Mutating a minibinder against a dynein stalk domain protein

The binder covers a mostly helical surface where nonpolar side chains lie among serines and charged residues. This surface belongs to the target, a dynein heavy chain coiled coil stalk domain-containing protein from Bdelloidea.

Target sequence: MASTTTNQTSALTSLAEIEESLRQISTSDFTALQSYSKPPLACLAIFEGVGVLLDPSKQTWEWTDDKKLMSGSKNGFLQRLFNVDKDNINNEQLERLKSILARNDCQPVELANISSLCSKLGLWLRTILEYATQRQQSN

Starting minibinder, 64 residues: SAEAARTFEAIYLTELAYVKTMDKVKALEIQYKIGKATQEQIEANKRQLEEYVKEIAELKALLQ

Predicted starting complex, target first:
């Protein structure tokens, strides 16, 4: 039946759109968060969500871990994100993402007031969650 | 449902448009300081941001 494949393809199309937006982010917007010793709580939450996908065995991500993740090149950081195996996201990861993205301060409009990078990472996480949820419903 | 899925997609697309327009406003504000953009350009994009907020709220209400 083509409907299951069509739904996953639609989420993958949305994913390609946000990934292109992330590739276009300015150097200054990419590096803006690295100057914080104590970042906004919403940014910590978004990077915890990124961490859930990048290294699910790691229980928590401290800000120093997040800064190390960003400290390389922008393209290196993005390549790690875009290479996440979207077809092997487990239920624990999905529930963690849902909890993070439900926060009022993690809505895209709210994140846009704080950080261009975090607002786009938030949209990326939402698109991944949608894809993984649709894939799970297909199985 | 298909209707709910279309509503979620519309919210996503509108939120992405909001984020991109916010970047444009920030860029225009820098250009304004050096005389390369007008206050009208900034205000037009800020009005667009307000319209996106209204649209997002309307779309979310459809899911309740």
């Amino acid at each position: 039946m083509a409907s299951t494949t069509t739904n996953q393809t639609s989420a993958l199309t949305s994913l390609a759109e946000i990934e292109e937006s992330l590739r276009q982010i300015s150097t200054s917007d990419f590096t803006a968060l690295q100057s914080y010793s104590k970042p906004p709580l919403a940014c910590l939450a978004i990077f915890e969500g990124v961490g859930v996908l990048l290294d699910p065995s790691k229980q928590t991500w401290e800000w120093t871990d997040d800064k190390k993740l960003m400290s390389g090149s922008k393209n290196g950081f993005l390549q790690r994100l875009f290479n996440v195996d979207k077809d092997n996201i487990n239920n624990e990861q999905l529930e963690r993402l849902k909890s993070i993205l439900a926060r009022n301060d993690c809505q895209p409009v709210e994140l846009a007031n704080i950080s261009s990078l975090c607002s786009k990472l938030g949209l990326w996480l939402r698109t991944i969650l949608e894809y993984a949820t649709q894939r799970q419903q297909s199985n | 449902s298909a209707e709910a899925a279309r509503t979620f997609e519309a919210i996503y697309l509108t939120e992405l448009a909001y984020v991109k327009t916010m970047d444009k406003v920030k860029a225009l504000e820098i250009q304004y300081k050096i005389g390369k953009a007008t206050q009208e350009q900034i205000e037009a994009n800020k009005r667009q941001l307000e319209e996106y907020v209204k649209e997002i709220a309307e779309l979310k209400a459809l899911l309740q």

The binder meets the target through its first helix. Its Tyr12, Leu16 and Val19 gather around target Leu123, while its Asp23 forms a salt bridge with target Lys120. All structures and outcomes here come from computation, not measurement. Each mutation is made in the working design, the best so far, and judged against it.

1. The first mutation is leucine 16 to tyrosine, and the prediction is reduced binding. Leucine rests on target Leu123. Tyrosine keeps that contact, reaches target Glu17, Ile18 and Ser21, and hydrogen bonds to the Glu17 backbone. However, binder Tyr12 loses its hydrogen bond to the backbone of target Ser14, so the larger ring may disturb its neighbour.

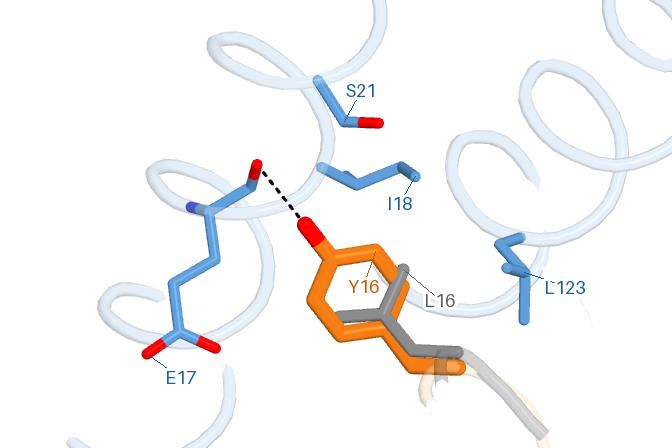
Leucine 16 (old side chain, gray) to tyrosine (new, orange), with target Glu17, Ile18, Ser21 and Leu123 in blue. Only one of the repeated predictions is pictured each time, with dashes for its possible hydrogen bonds; the text counts only contacts that most of the models share.

2. Changing glutamate 15 to glutamine may, by prediction, make the binder far less potent. Glutamate lies against target Pro108, whereas the mutant cannot be placed reliably on the target. The side chains have similar shapes, which suggests that the negative charge matters, although no salt bridge is seen.

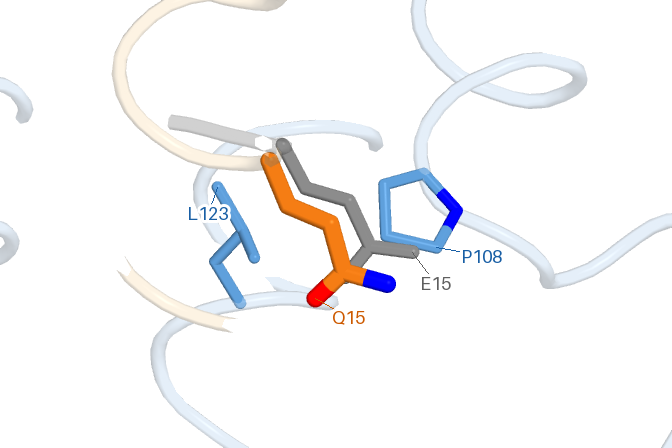
Glutamate 15 to glutamine, with target Pro108 and Leu123.

3. The binder with glutamate 9 changed to glutamine is predicted to stick better than the working design. Glutamate only grazes target Ser10, but the neutral amide hydrogen bonds to target Ser14. Binder Lys60 also gains a hydrogen bond to target Gln107, and both bonds may contribute. Gln9 is carried forward.

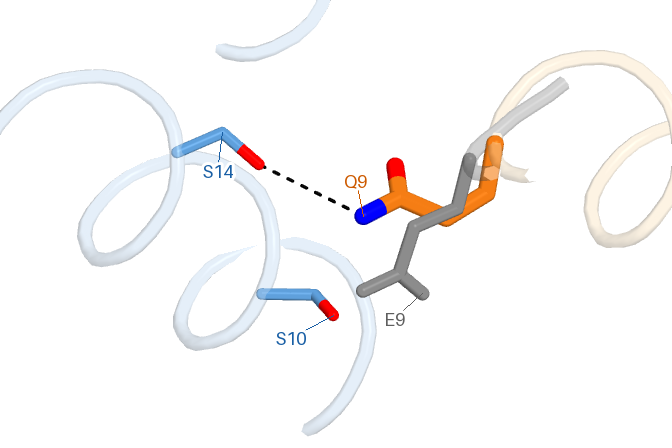
Glutamate 9 to glutamine, with target Ser10 and Ser14.

4. For lysine 26 to leucine, the prediction is greatly reduced binding. Lysine brushes target Ala112 and Ser116, while leucine finds no lasting contact. Binder Tyr12 also leaves target Thr127, and binder Lys60 loses its bond to target Gln107. The lysine may help seat the helix despite its light touch.

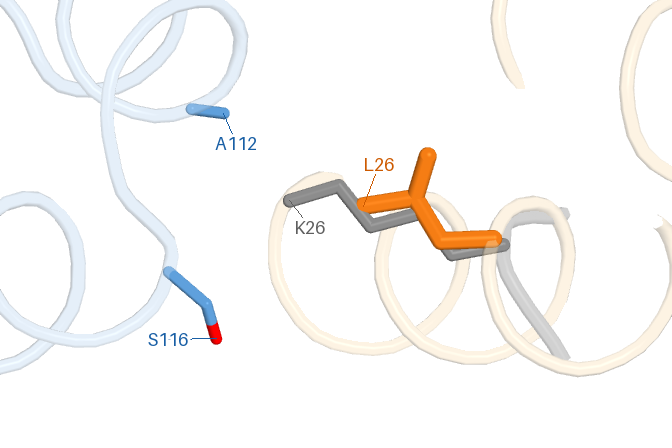
Lysine 26 to leucine, with target Ala112 and Ser116.

5. Mutating phenylalanine 8 to isoleucine is expected to make the binder more potent. The ring has no stable partner, whereas isoleucine lies against target Glu130. Binder Gln9 and Tyr12 let go of target Ser14, but Tyr12 gains target Arg126, and binder Leu13 meets target Ser14 and Glu17. The new packing seems to outweigh the lost hydrogen bonds. Ile8 joins the working design.

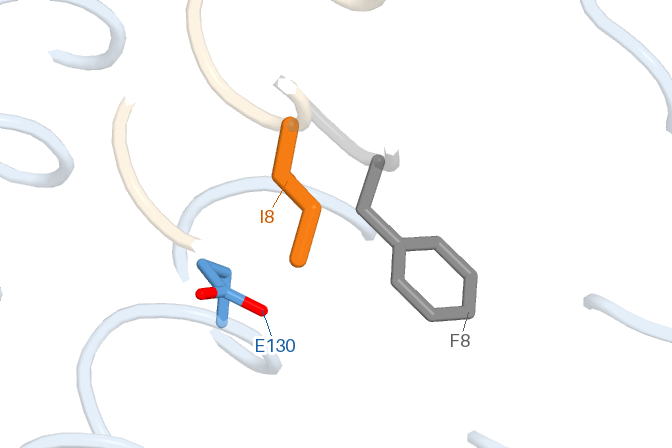
Phenylalanine 8 to isoleucine, with target Glu130.

6. With lysine 26 changed to aspartate, the binder is predicted to stick far worse. In the current working design, lysine hydrogen bonds to the backbone of target Ala112; the mutant has no dependable bound arrangement. Aspartate, like leucine, lacks the reach and the donor group that this position appears to need.

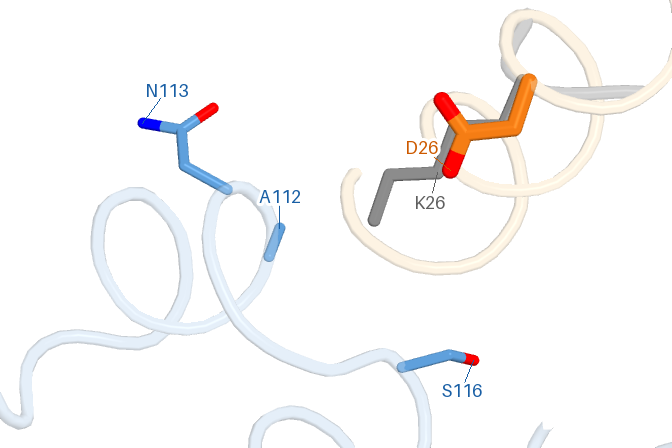
Lysine 26 to aspartate, laid onto the working design's pose, with target Ala112, Asn113 and Ser116.

7. Next is glutamate 15 to lysine, for which computed binding falls sharply. Glutamate now touches target Pro108 and Leu123, but with lysine the binder's placement becomes uncertain. A positive charge may be unwelcome near target Arg126.

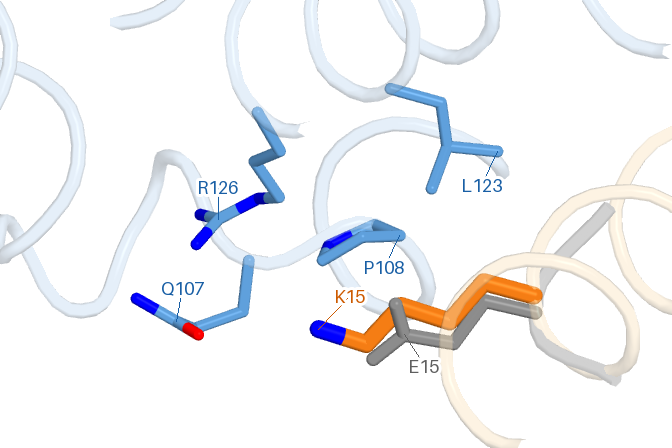
Glutamate 15 to lysine, laid onto the working design's pose, with target Gln107, Pro108, Leu123 and Arg126.

8. Changing valine 19 to tryptophan is predicted to leave the binder far less potent. Valine fits against target Ser119 and Lys120, and the mutant yields no convincing complex. The bulky indole probably has too little room where the helices approach each other.

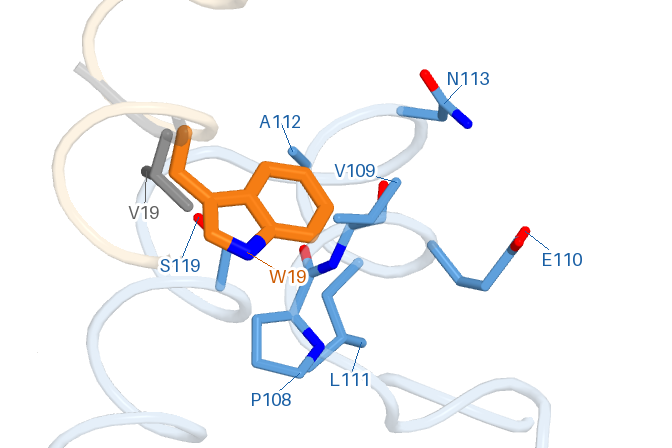
Valine 19 to tryptophan, laid onto the working design's pose, with target residues including Pro108, Ala112 and Ser119.

9. The binder bearing the glutamate 15 to isoleucine mutation is expected to hold the target far more weakly. Isoleucine keeps the contacts with target Pro108 and Leu123, and binder Gln9 regains its bond to target Ser14, but binder Met22 and Lys26 both lose target Ala112. Nonpolar packing apparently cannot replace the carboxylate.

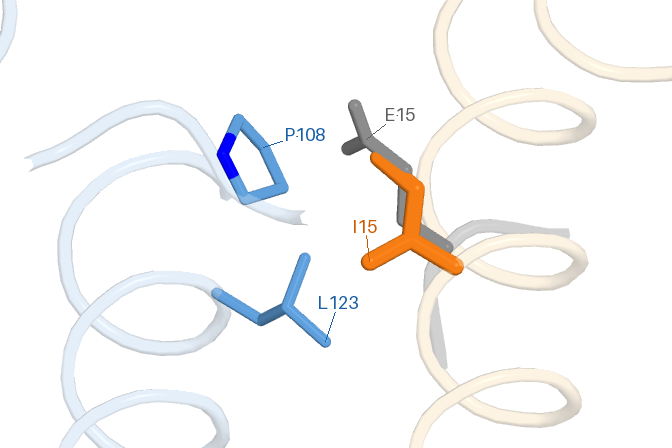
Glutamate 15 to isoleucine, with target Pro108 and Leu123.

10. For leucine 13 to lysine, predicted binding is about unchanged. Leucine covers target Ser14 and Glu17, while lysine only skims Glu17. Binder Leu16 loses target Ser21, but binder Gln9 gains a hydrogen bond to the backbone of target Asn7, perhaps offsetting the losses. The working design keeps Leu13.

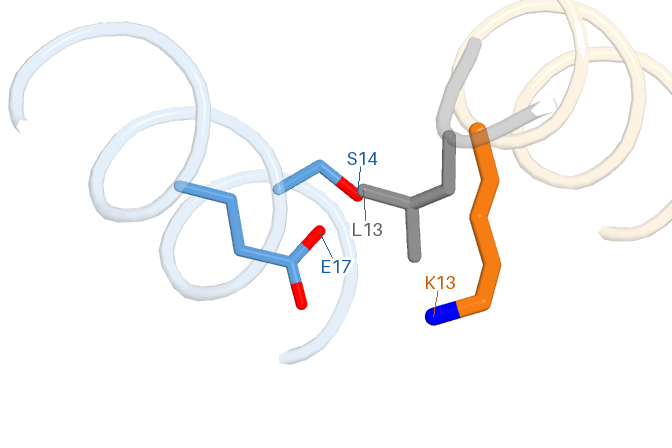
Leucine 13 to lysine, with target Ser14 and Glu17.

11. Mutating tyrosine 18 to asparagine makes the modelled binder far less potent. The ring lies across target Val109 and Ala112, and without it no reliable binding position emerges. A short polar amide is probably a poor cover for this nonpolar patch.

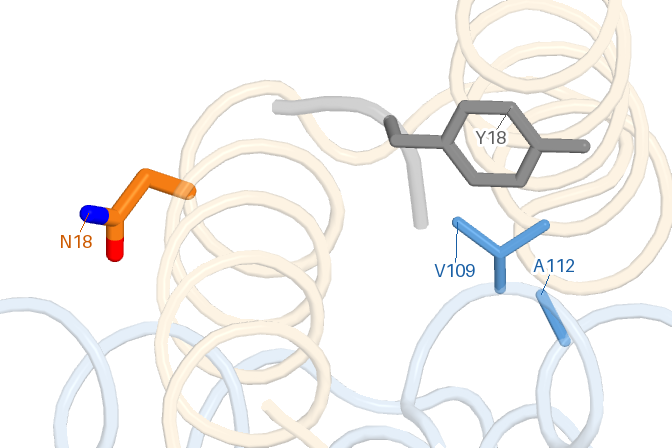
Tyrosine 18 to asparagine, laid onto the working design's pose, with target Val109 and Ala112.

12. With tyrosine 12 changed to phenylalanine, the binder is predicted to stick better. Tyrosine contacts target Arg126, Thr127 and Glu130. Phenylalanine keeps Thr127 and settles among target Ser14, Glu17, Ile18 and Leu123, as binder Leu13 gives up Ser14 and Glu17 and binder Glu15 gives up Leu123. A shorter ring system, without the hydroxyl, may be easier to accommodate. Phe12 is carried forward.

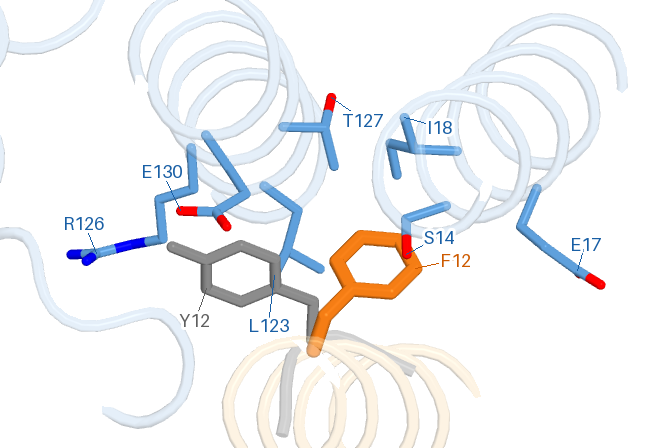
Tyrosine 12 to phenylalanine, with target residues including Ile18, Leu123, Arg126 and Thr127.

13. This design takes glutamate 15 to threonine, and the prediction is reduced binding. Threonine keeps target Pro108 and adds Leu123. Target Glu17 trades binder Phe12 for Leu13, and the backbone of binder Ser1 bonds to target Asn7. These contacts do not explain the decline, though the negative charge is again missing.

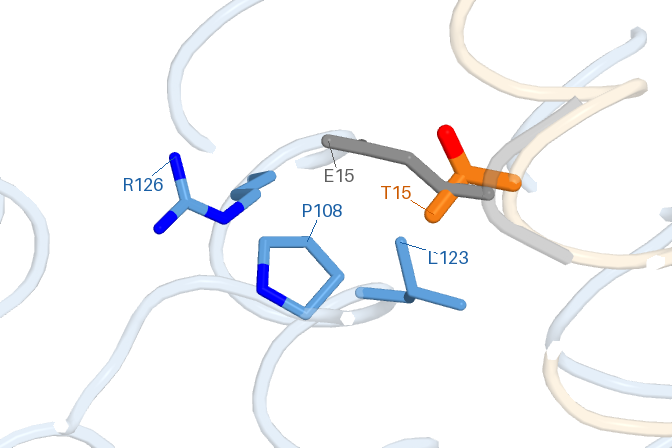
Glutamate 15 to threonine, with target Pro108, Leu123 and Arg126.

14. Changing leucine 16 to lysine is expected to render the binder far less potent. Leucine touches target Glu17 and Leu123. Lysine keeps Leu123, forms a salt bridge with Glu17 and hydrogen bonds to target Ser14. Binder Phe12 and Tyr18 gain contacts too, but binder Ala5, Ile8 and Gln9 lose target Asn7, Glu130 and Ser10, respectively. As with tyrosine, a longer, polar-tipped side chain may win local bonds at the expense of earlier turns of the helix.

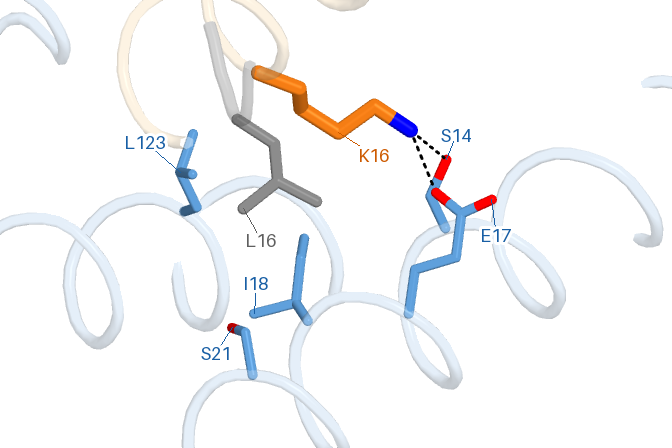
Leucine 16 to lysine, with target residues including Ser14, Glu17 and Leu123.

15. The binder bearing the valine 53 to phenylalanine mutation is predicted to stick about as well as the working design. From the second helix, valine just reaches target Val109, and the ring meets it more fully. This contact seems peripheral, and Val53 stays.

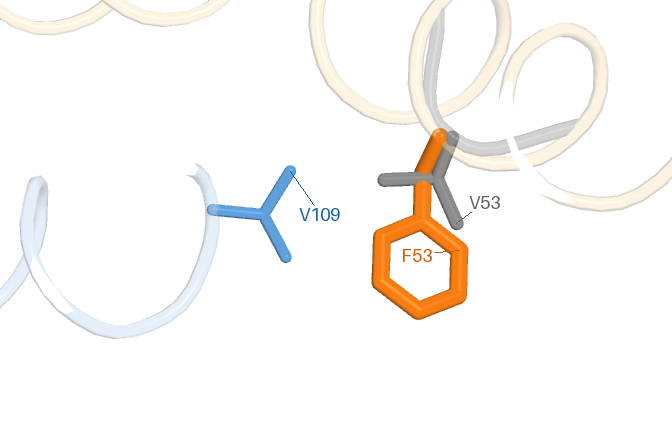
Valine 53 to phenylalanine, with target Val109.

16. For serine 1 to aspartate, the prediction is essentially no change in binding. Both residues, in the loop at the start of the binder, only graze target Asn7, so the added charge probably has little to act on. Ser1 stays.

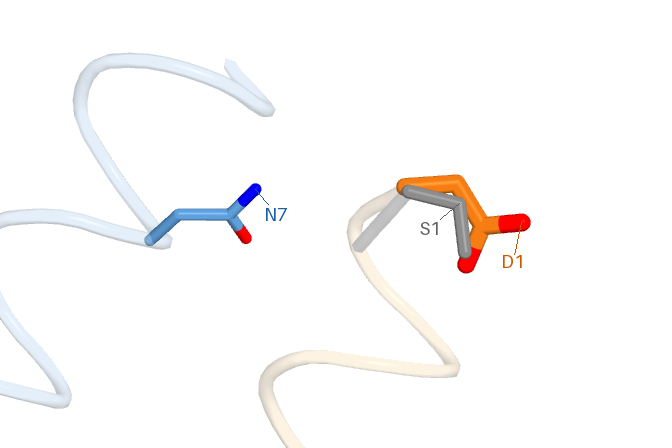
Serine 1 to aspartate, with target Asn7.

17. Mutating valine 53 to leucine is expected to leave the binder about equally potent. Like phenylalanine, leucine turns a glancing contact with target Val109 into a fuller one. Extra nonpolar bulk here appears to add little, and the mutation is not kept.

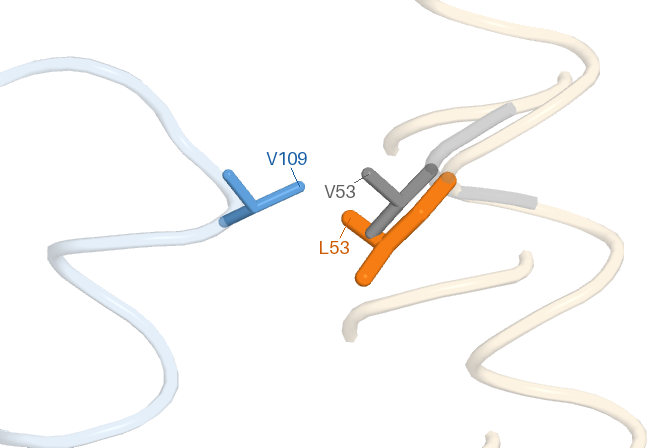
Valine 53 to leucine, with target Val109.

18. With phenylalanine 12 changed to histidine, the binder is predicted to stick about equally well. Histidine leaves the site around target Ile18 and Leu123 for target Arg126. Binder Leu13 returns to target Ser14 and Glu17, and binder Glu15 to Leu123, which may compensate. Either compact ring seems acceptable, and Phe12 stays.

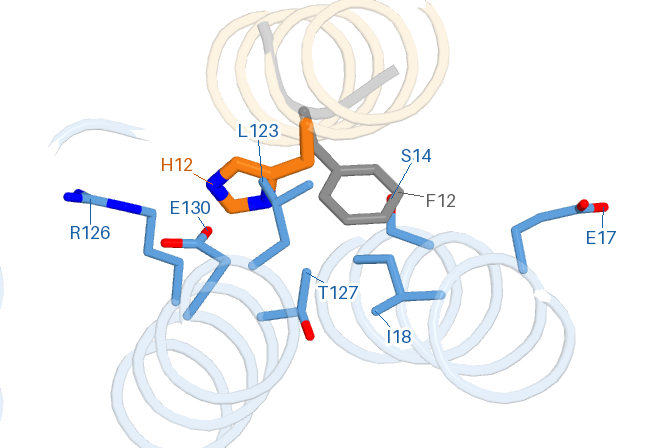
Phenylalanine 12 to histidine, with target residues including Ser14, Glu17, Leu123 and Arg126.

The best design overall is design 12, which combines glutamate 9 to glutamine, phenylalanine 8 to isoleucine and tyrosine 12 to phenylalanine. It is predicted to bind far better than the starting design, and its interface is modelled with confidence.

Final sequence: SAEAARTIQAIFLTELAYVKTMDKVKALEIQYKIGKATQEQIEANKRQLEEYVKEIAELKALLQ

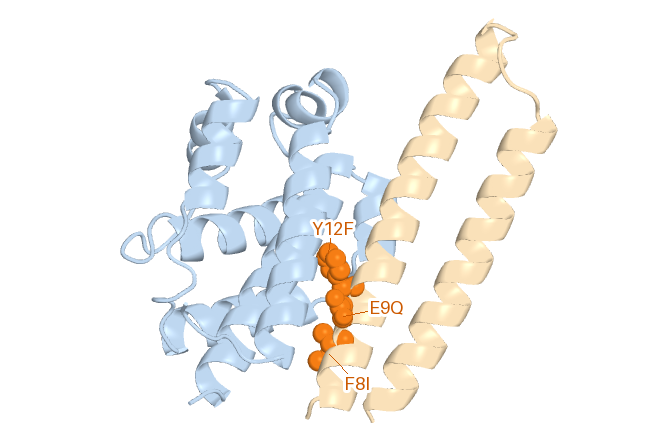
The final complex, with the target in pale blue, the binder in pale orange and the side chains that differ from the start as orange spheres.

The predictions favor an interface carried by one face of the binder's first helix. Near its start, they favor isoleucine at position 8 against target Glu130, neutral glutamine at 9, and a compact ring such as phenylalanine at 12. In the middle, they favor glutamate at 15 beside target Pro108, leucine at 16 on target Leu123, tyrosine at 18 over target Val109 and Ala112, and a small valine at 19. Farther along, lysine at 26 reaches the backbone of target Ala112. Binder Asp23 bonds to target Ser116 and Lys120, though no mutation tests its importance.

Binder positions 1, 13 and 53 tolerate the changes tried. The predictions disfavor removing the charge at 15, placing longer polar-tipped residues at 16, trading the ring at 18 for a small amide, crowding position 19, or replacing the lysine at 26 with a nonpolar or acidic residue.